Q: The target is human methyl-CpG-binding domain protein 3: GSMERKRWECPALPQGWEREEVPRRSGLSAGHRDVFYYSPSGKKFRSKPQLARYLGGSMDLSTFDFRTGKMLM

The starting antibody Fv, its heavy (HC) and light (LC) chains each numbered sequentially, is: VH: QVQLKQSGAELVRPGASVKLSCKASGYTFTDHAINWLKKRPGQGLEWIARIWPDDDDAYYNENFKDKATLTAEKSSSNVYMQLSSLTSEDSAVYFCARDDENPKLGAIFGLDVWGTGTTVTVSS VL: DIVMTQSQKFMSTSGGDRVSITCKTSQNGYNYLAWFQQKPGQSPKLLIYSASNRFTGVSDRFTGSGSGTEFIFTISYAQSEDLADYFCHQANGSSITFGAGTKLELK

Backbone model:
Amino acid sequence: GSMERKRWECPALPQGWEREEVPRRSGLSAGHRDVFYYSPSGKKFRSKPQLARYLGGSMDLSTFDFRTGKMLM
Amino acid sequence: QVQLKQSGAELVRPGASVKLSCKASGYTFTDHAINWLKKRPGQGLEWIARIWPDDDDAYYNENFKDKATLTAEKSSSNVYMQLSSLTSEDSAVYFCARDDENPKLGAIFGLDVWGTGTTVTVSS
Amino acid sequence: DIVMTQSQKFMSTSGGDRVSITCKTSQNGYNYLAWFQQKPGQSPKLLIYSASNRFTGVSDRFTGSGSGTEFIFTISYAQSEDLADYFCHQANGSSITFGAGTKLELK
Repeated sequence: GSMERKRWECPALPQGWEREEVPRRSGLSAGHRDVFYYSPSGKKFRSKPQLARYLGGSMDLSTFDFRTGKMLM
Repeated sequence: QVQLKQSGAELVRPGASVKLSCKASGYTFTDHAINWLKKRPGQGLEWIARIWPDDDDAYYNENFKDKATLTAEKSSSNVYMQLSSLTSEDSAVYFCARDDENPKLGAIFGLDVWGTGTTVTVSS
Repeated sequence: DIVMTQSQKFMSTSGGDRVSITCKTSQNGYNYLAWFQQKPGQSPKLLIYSASNRFTGVSDRFTGSGSGTEFIFTISYAQSEDLADYFCHQANGSSITFGAGTKLELK
């Protein structure tokens, strides 16, 4: 996997939302990547439930895969 | 109606600390960040810091990280800013302002509601 | 941090004329640029968000345009109540920045 942080706009989320992958540096899980999302105003989201509370109401996230940043079929 | 009510004017001595308050009403307190800004005469606005009350996540302008500390009190819908080690450079009007956005539409309305400001005067 | 540059510190109007104020940014911020008005002794008032959208209740005499790193705020018919400081602000990101402002004065 990639050894560097990657942060780009997330196409499955509204304009200005970004997805970040951060590789774990050491330990038994080294090489695994944590995923975070950022709202356009810069608020960091660390889980799907957190994201759903903020985006809920008018956006259906039931098919959104938090790990990949894509909507499932 | 949405309002931010700020505490009253402060006259303080150099080297002291002061704690300013910003009480929110008319909306769900944990749904919006609160920013603090500094305005001195003849100068533009300076952003100090922002706090999201839902998880107490706060971000500071590097120039203010040793000067300002933000906290939020959910039970009273208050945001506080403590300014430490005051000097004459800290004499200013300090505003609190709410962030507003529609994240589903990708729209940021920005700082849509402002408090009326708190004047801090640091006298020598 | 993104640097926001308003090269015009002062602008003059005789009333009834078109006034344009520019704001240049050091980085592309997805066009989340806002324009504010501030009169002496008052809190800032949001006029334009997302580069070109008027906030609720704002006169259609105020318009915003531009994209990327160059943005323009225009008053189509300047009036005496428009004499104020105007500043741009990038509304996105963890760090927030403001332009230094442009003071609109009577000629």

A: All structures here, and all verdicts on whether binding rises, falls or holds, are computed rather than measured.

Q: What happens with asparagine in place of both HC Lys104 and HC Ile108? The lysine touches target Leu55 and hydrogen-bonds to Ser58; the isoleucine rests on target Pro40.

A: This candidate is predicted to bind far more weakly, with no reliable placement. Asparagine probably lacks both lysine's reach and isoleucine's nonpolar surface.

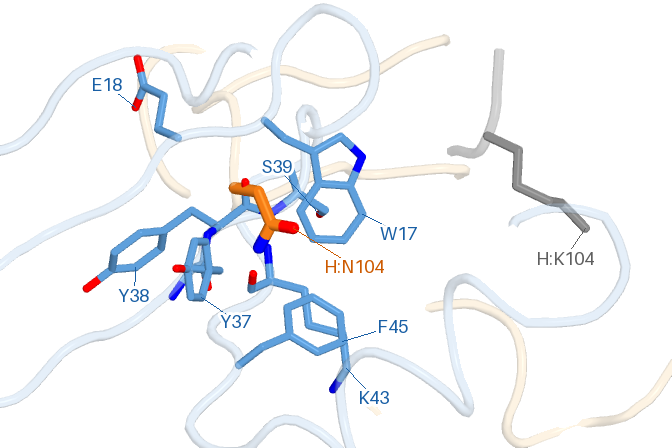
Asparagine (orange) replacing HC Lys104 (gray), overlaid on the earlier pose, with target residues including Trp17 and Tyr38 in blue. Only one of the repeated predictions is pictured each time, with dashes for its possible hydrogen bonds; only those that persist from model to model count as bonds in the text.

Q: And arginine in place of HC Asp54, which forms a salt bridge with target Lys43, plus threonine in place of HC Lys104?

A: It is much less likely to bind, by the model, and its position is uncertain. Arginine may repel Lys43, though the shorter threonine could also contribute.

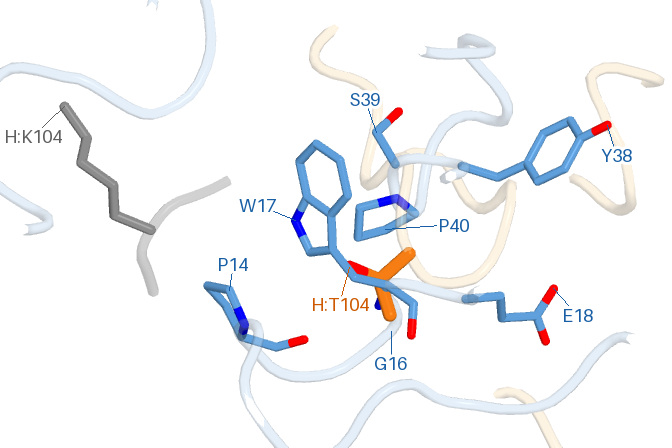
Threonine replacing HC Lys104, overlaid on the earlier pose, with target Trp17 and Pro40.

Q: HC Trp52 lies against target Gly42 and Lys43, HC Gly106 grazes Pro14 and Gln15, and LC Tyr32 contacts Pro40. What about glutamine, valine and methionine in their respective places?

A: Expect a far weaker binder, with no dependable pose. Losing the aromatic rings plausibly removes flat packing surfaces, and valine may restrict the loop.

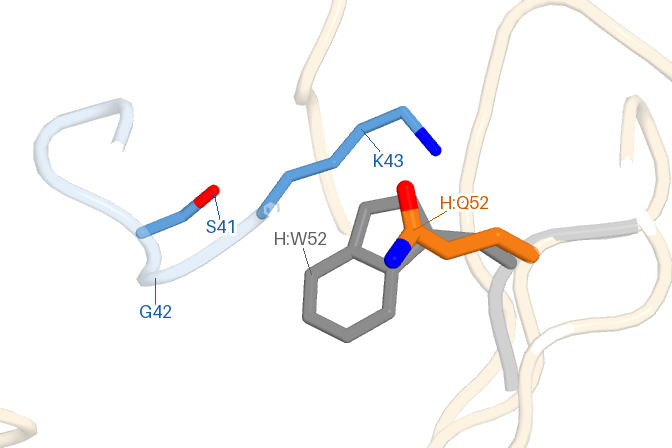
Glutamine replacing HC Trp52, overlaid on the earlier pose, with target Gly42 and Lys43.

Q: Consider isoleucine in place of HC Pro103, valine in place of HC Leu105 and alanine in place of LC Gly93. Pro103 meets target Trp17 and Tyr54, its backbone hydrogen-bonding to Trp17. Leu105 has no stable contact, and Gly93 shares a backbone hydrogen bond with target Pro40.

A: Predicted binding is much weaker, and the complex is unresolved. Proline may shape the loop to fit those aromatic rings, but its role is not isolated.

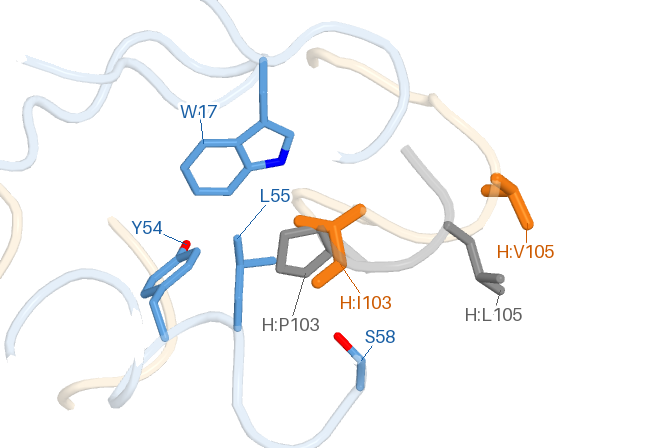
Isoleucine and valine replacing HC Pro103 and Leu105, with target Trp17 and Tyr54.

Q: What about proline in place of LC Gly93, with lysine in place of LC Tyr30, which brushes target Glu9 and Glu18?

A: This candidate is predicted to bind more tightly and becomes the best design so far. Pro93 trades the hydrogen bond for packing against target Ser41 and Gly42, while Lys30 just reaches Glu18. A stiffer loop or more favorable charge could explain the gain.

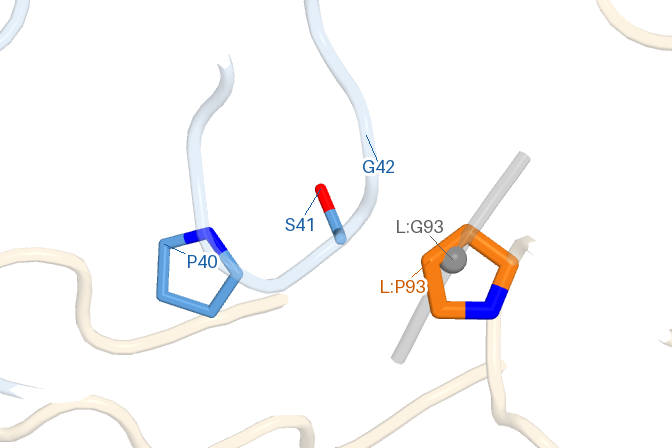
Proline replacing LC Gly93, with target Pro40, Ser41 and Gly42.

Q: Building on that, what about phenylalanine in place of HC Trp52, glutamate in place of HC Lys104 and leucine in place of HC Ile108? Lys104 now hydrogen-bonds to target Ser58's backbone, and Ile108 covers Pro40 and Ser41.

A: The model makes binding far less likely and settles on no pose. Glutamate cannot donate that hydrogen bond, and the other substitutions may loosen the packing.

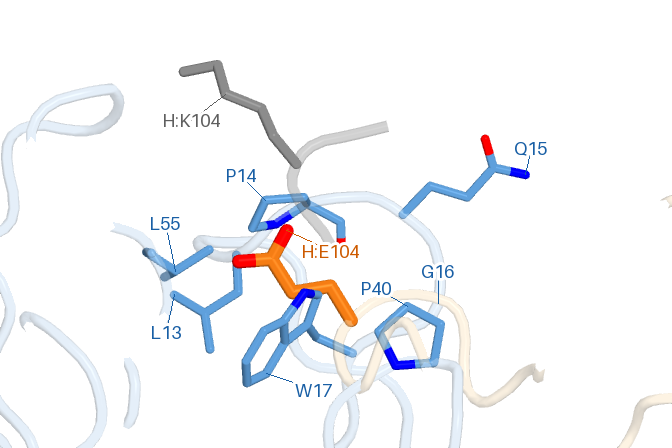
Glutamate replacing HC Lys104, overlaid on the earlier pose, with target Pro14 and Trp17.

Q: Suppose phenylalanine in place of HC Trp52 comes with arginine in place of HC Lys104, Ser58's partner?

A: That is expected to be a much weaker binder, without a trustworthy placement. Arginine preserves the charge, so the smaller ring may be responsible.

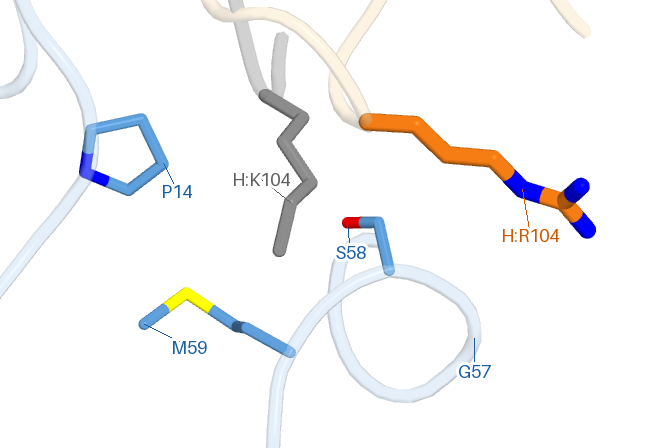
Arginine replacing HC Lys104, with target Pro14 and Ser58.

Q: And the same phenylalanine with alanine in place of LC Gly29, which makes no lasting contact?

A: Binding is predicted to be far weaker, with the pose in doubt. Reduced coverage of target Gly42 and Lys43 is plausible, although alanine could disturb its own loop.

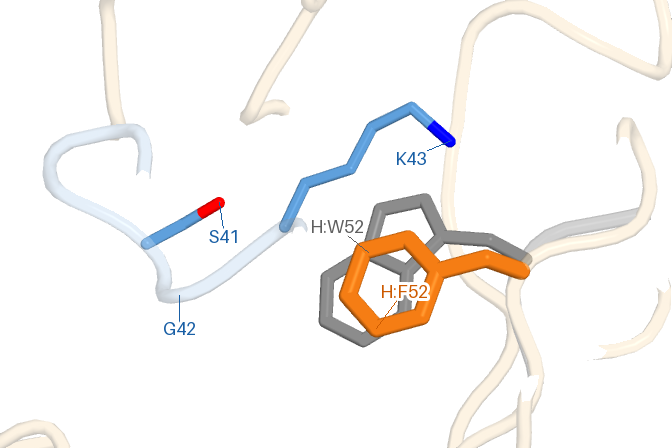
Phenylalanine replacing HC Trp52, overlaid on the earlier pose, with target Gly42 and Lys43.

Q: How about phenylalanine in place of both HC Trp52 and LC Tyr32, which no longer touches the target consistently?

A: This pair is much less likely to bind, by the model, and yields no clear complex. Tyr32 loses only a hydroxyl, so suspicion falls mainly on removing tryptophan.

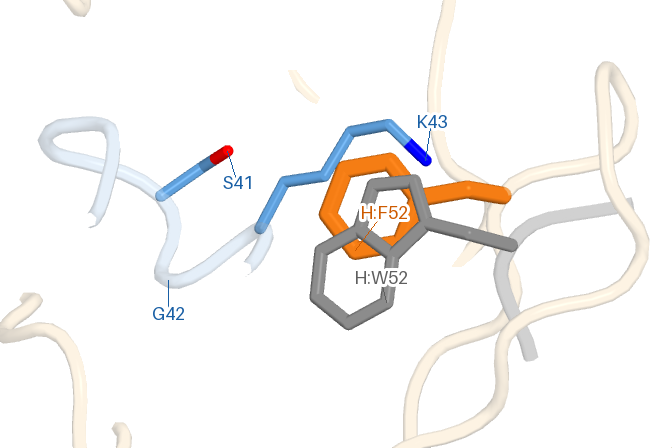
Phenylalanine replacing HC Trp52, with target Ser41, Gly42 and Lys43.

Q: HC Arg50 hydrogen-bonds to target Ser41's backbone, and HC Glu101 to Ser39, Ser41 and Tyr54. What about histidine in place of Arg50, with arginine in place of both Glu101 and HC Lys104?

A: A far weaker binder is expected, and it cannot be placed reliably. Glutamate accepts hydrogen bonds from hydroxyls, a job arginine probably cannot take over, and histidine may fall short of Ser41.

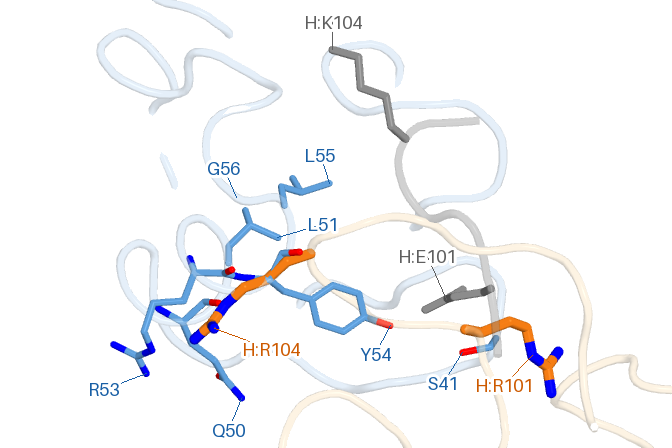
Arginine replacing HC Glu101 and Lys104, overlaid on the earlier pose, with target Ser41 and Tyr54.

Q: What if asparagine stands in place of both HC Trp52 and LC Pro93, which together cover target Ser41 through Lys43?

A: The candidate is predicted to bind much more weakly and finds no convincing pose. Small polar side chains presumably cover this stretch less well than the rings.

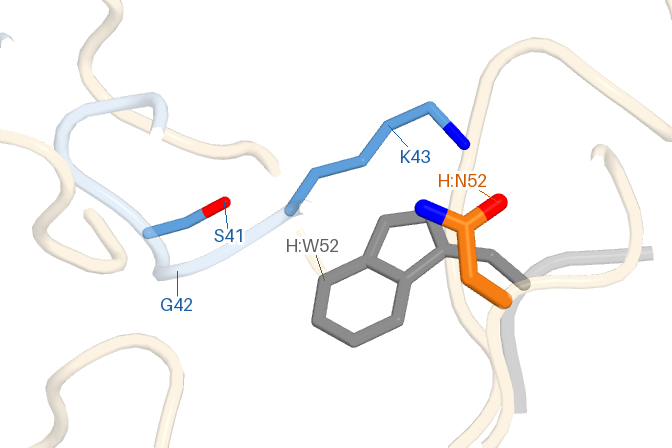
Asparagine replacing HC Trp52, overlaid on the earlier pose, with target Gly42 and Lys43.

Q: And phenylalanine in place of HC Trp52, aspartate in place of HC Glu101 and isoleucine in place of HC Lys104, spanning the contacts with target Lys43, Tyr54 and Ser58?

A: Binding becomes far less likely, by the model, and the arrangement is uncertain. Besides the ring shrinking, aspartate may be too short for the hydroxyls, and isoleucine's side chain cannot hydrogen-bond.

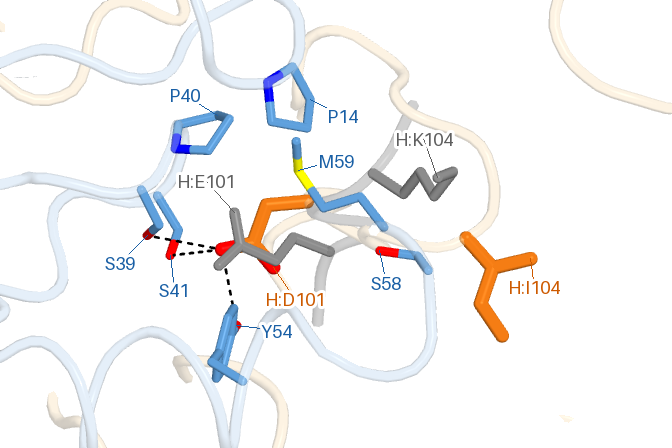
Aspartate and isoleucine replacing HC Glu101 and Lys104, with target Ser41, Tyr54 and Ser58.

Q: What about glutamate in place of HC Asp54, arginine in place of HC Lys104 and threonine in place of LC Ser94? The first pairs with target Lys43, the second with Ser58, and the third has no persistent contact.

A: This is expected to be a stronger binder, making it the best design so far. Glu54 keeps Lys43, adds a salt bridge to target Arg53 and hydrogen-bonds to Gln50. Arg104 hydrogen-bonds to target Ser58 and Leu55's backbone, while Thr94 stays clear. HC Trp52 also gains contact with target Ser41, and HC Asp55 with Arg46. Longer reach with unchanged charge probably helps, though no substitution earns sole credit.

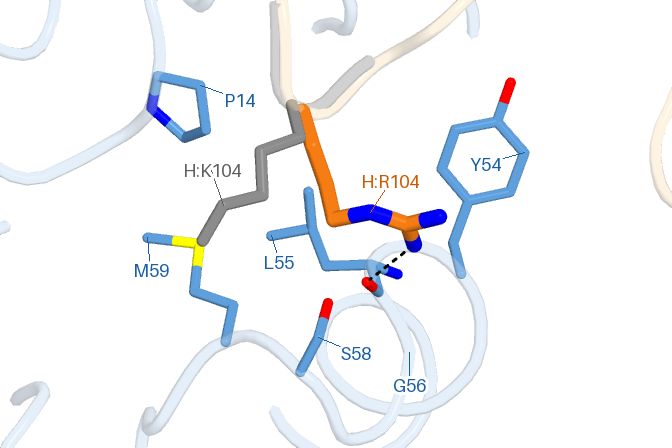
Arginine replacing HC Lys104, with target Leu55 and Ser58.

Q: On this design, what about phenylalanine in place of HC Trp52, now spanning target Ser41 through Lys43, and in place of the noncontacting LC Tyr32?

A: Predicted binding is much weaker, with no secure pose. The added contacts apparently cannot compensate for this pair.

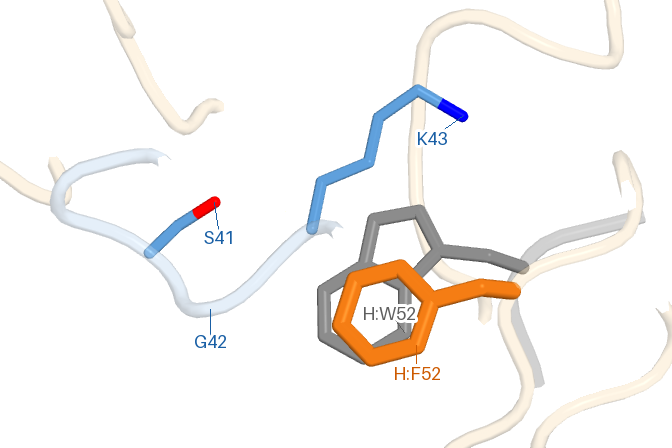
Phenylalanine replacing HC Trp52, overlaid on the earlier pose, with target Ser41, Gly42 and Lys43.

Q: Consider proline in place of HC Gly106, leucine in place of HC Ile108 and phenylalanine in place of LC Tyr32. Gly106 skims target Gln15 and Pro40, and Ile108 sits against Pro40 and Ser41.

A: Expect a far weaker binder whose placement is unclear. Proline may bend the loop unfavorably, or leucine's different branching may spoil the fit.

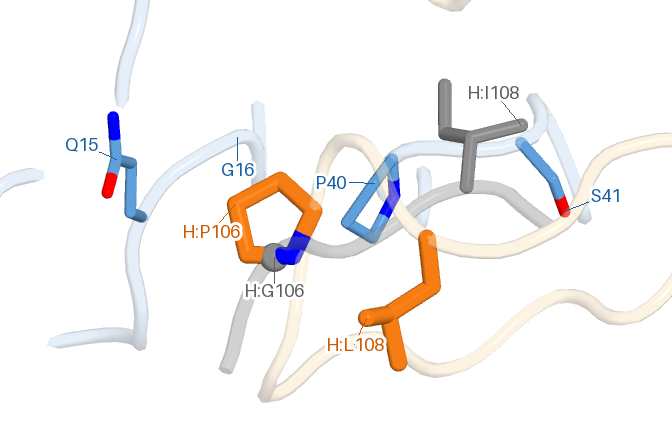
Leucine and proline replacing HC Ile108 and Gly106, overlaid on the earlier pose, with target Gln15 and Pro40.

Q: And phenylalanine in place of HC Trp52, leucine in place of HC Asp99 and isoleucine in place of LC Ala91? Of these, only Trp52 steadily touches the target.

A: It is predicted to bind more weakly and is not kept. Phe52 contacts only target Lys43, Leu99 grazes Ser41, and Ile91 makes no stable contact. HC Glu101 stops packing against target Tyr54, and LC Pro93 against Ser41. The smaller ring seems to cover too little, though the other substitutions may contribute.

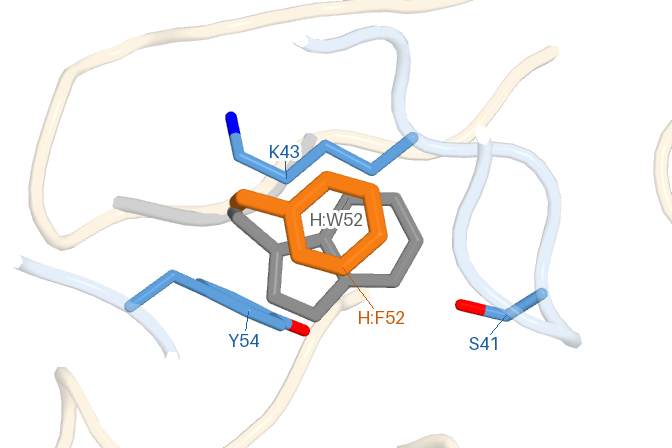
Phenylalanine replacing HC Trp52, with the old binder overlaid on the new pose and target Ser41, Lys43 and Tyr54.

Q: Which design comes out best?

A: The one carrying HC Glu54 and Arg104 with LC Lys30, Pro93 and Thr94. It is predicted to bind far more tightly than the start, with moderate confidence in its interface: VH: QVQLKQSGAELVRPGASVKLSCKASGYTFTDHAINWLKKRPGQGLEWIARIWPEDDDAYYNENFKDKATLTAEKSSSNVYMQLSSLTSEDSAVYFCARDDENPRLGAIFGLDVWGTGTTVTVSS VL: DIVMTQSQKFMSTSGGDRVSITCKTSQNGKNYLAWFQQKPGQSPKLLIYSASNRFTGVSDRFTGSGSGTEFIFTISYAQSEDLADYFCHQANPTSITFGAGTKLELK

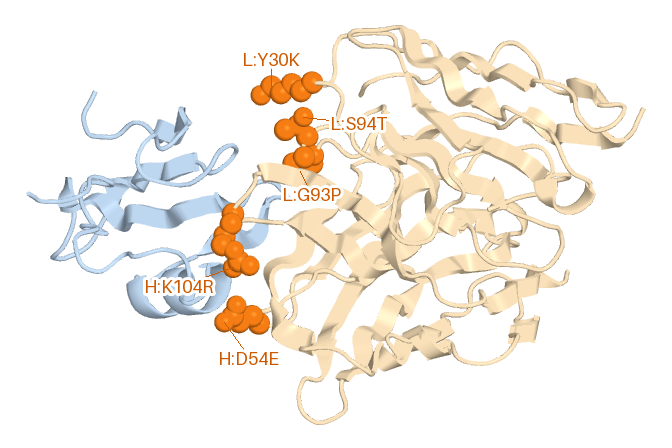
The final complex, target pale blue and binder pale orange, with substituted side chains as orange spheres.

Q: What does this target want from a binder?

A: The predictions favor close packing over target Pro40 through Lys43, supplied by HC Trp52, HC Ile108 and LC Pro93, with HC Arg50 hydrogen-bonding to Ser41's backbone. They favor acids facing the basic residues: HC Glu54 for target Lys43 and Arg53, HC Asp31 for Arg53, and HC Asp55 and Asp57 for Arg46. HC Glu101 serves the hydroxyls of target Ser39, Ser41 and Tyr54, HC Pro103 fits against Trp17 and Tyr54, and a long, positive donor at HC 104 reaches Leu55 and Ser58.

They disfavor shrinking HC Trp52, reversing those charges, shortening HC 101 or 104, and altering HC Pro103, Gly106 or Ile108. Because substitutions always come in groups, each individual preference remains an inference.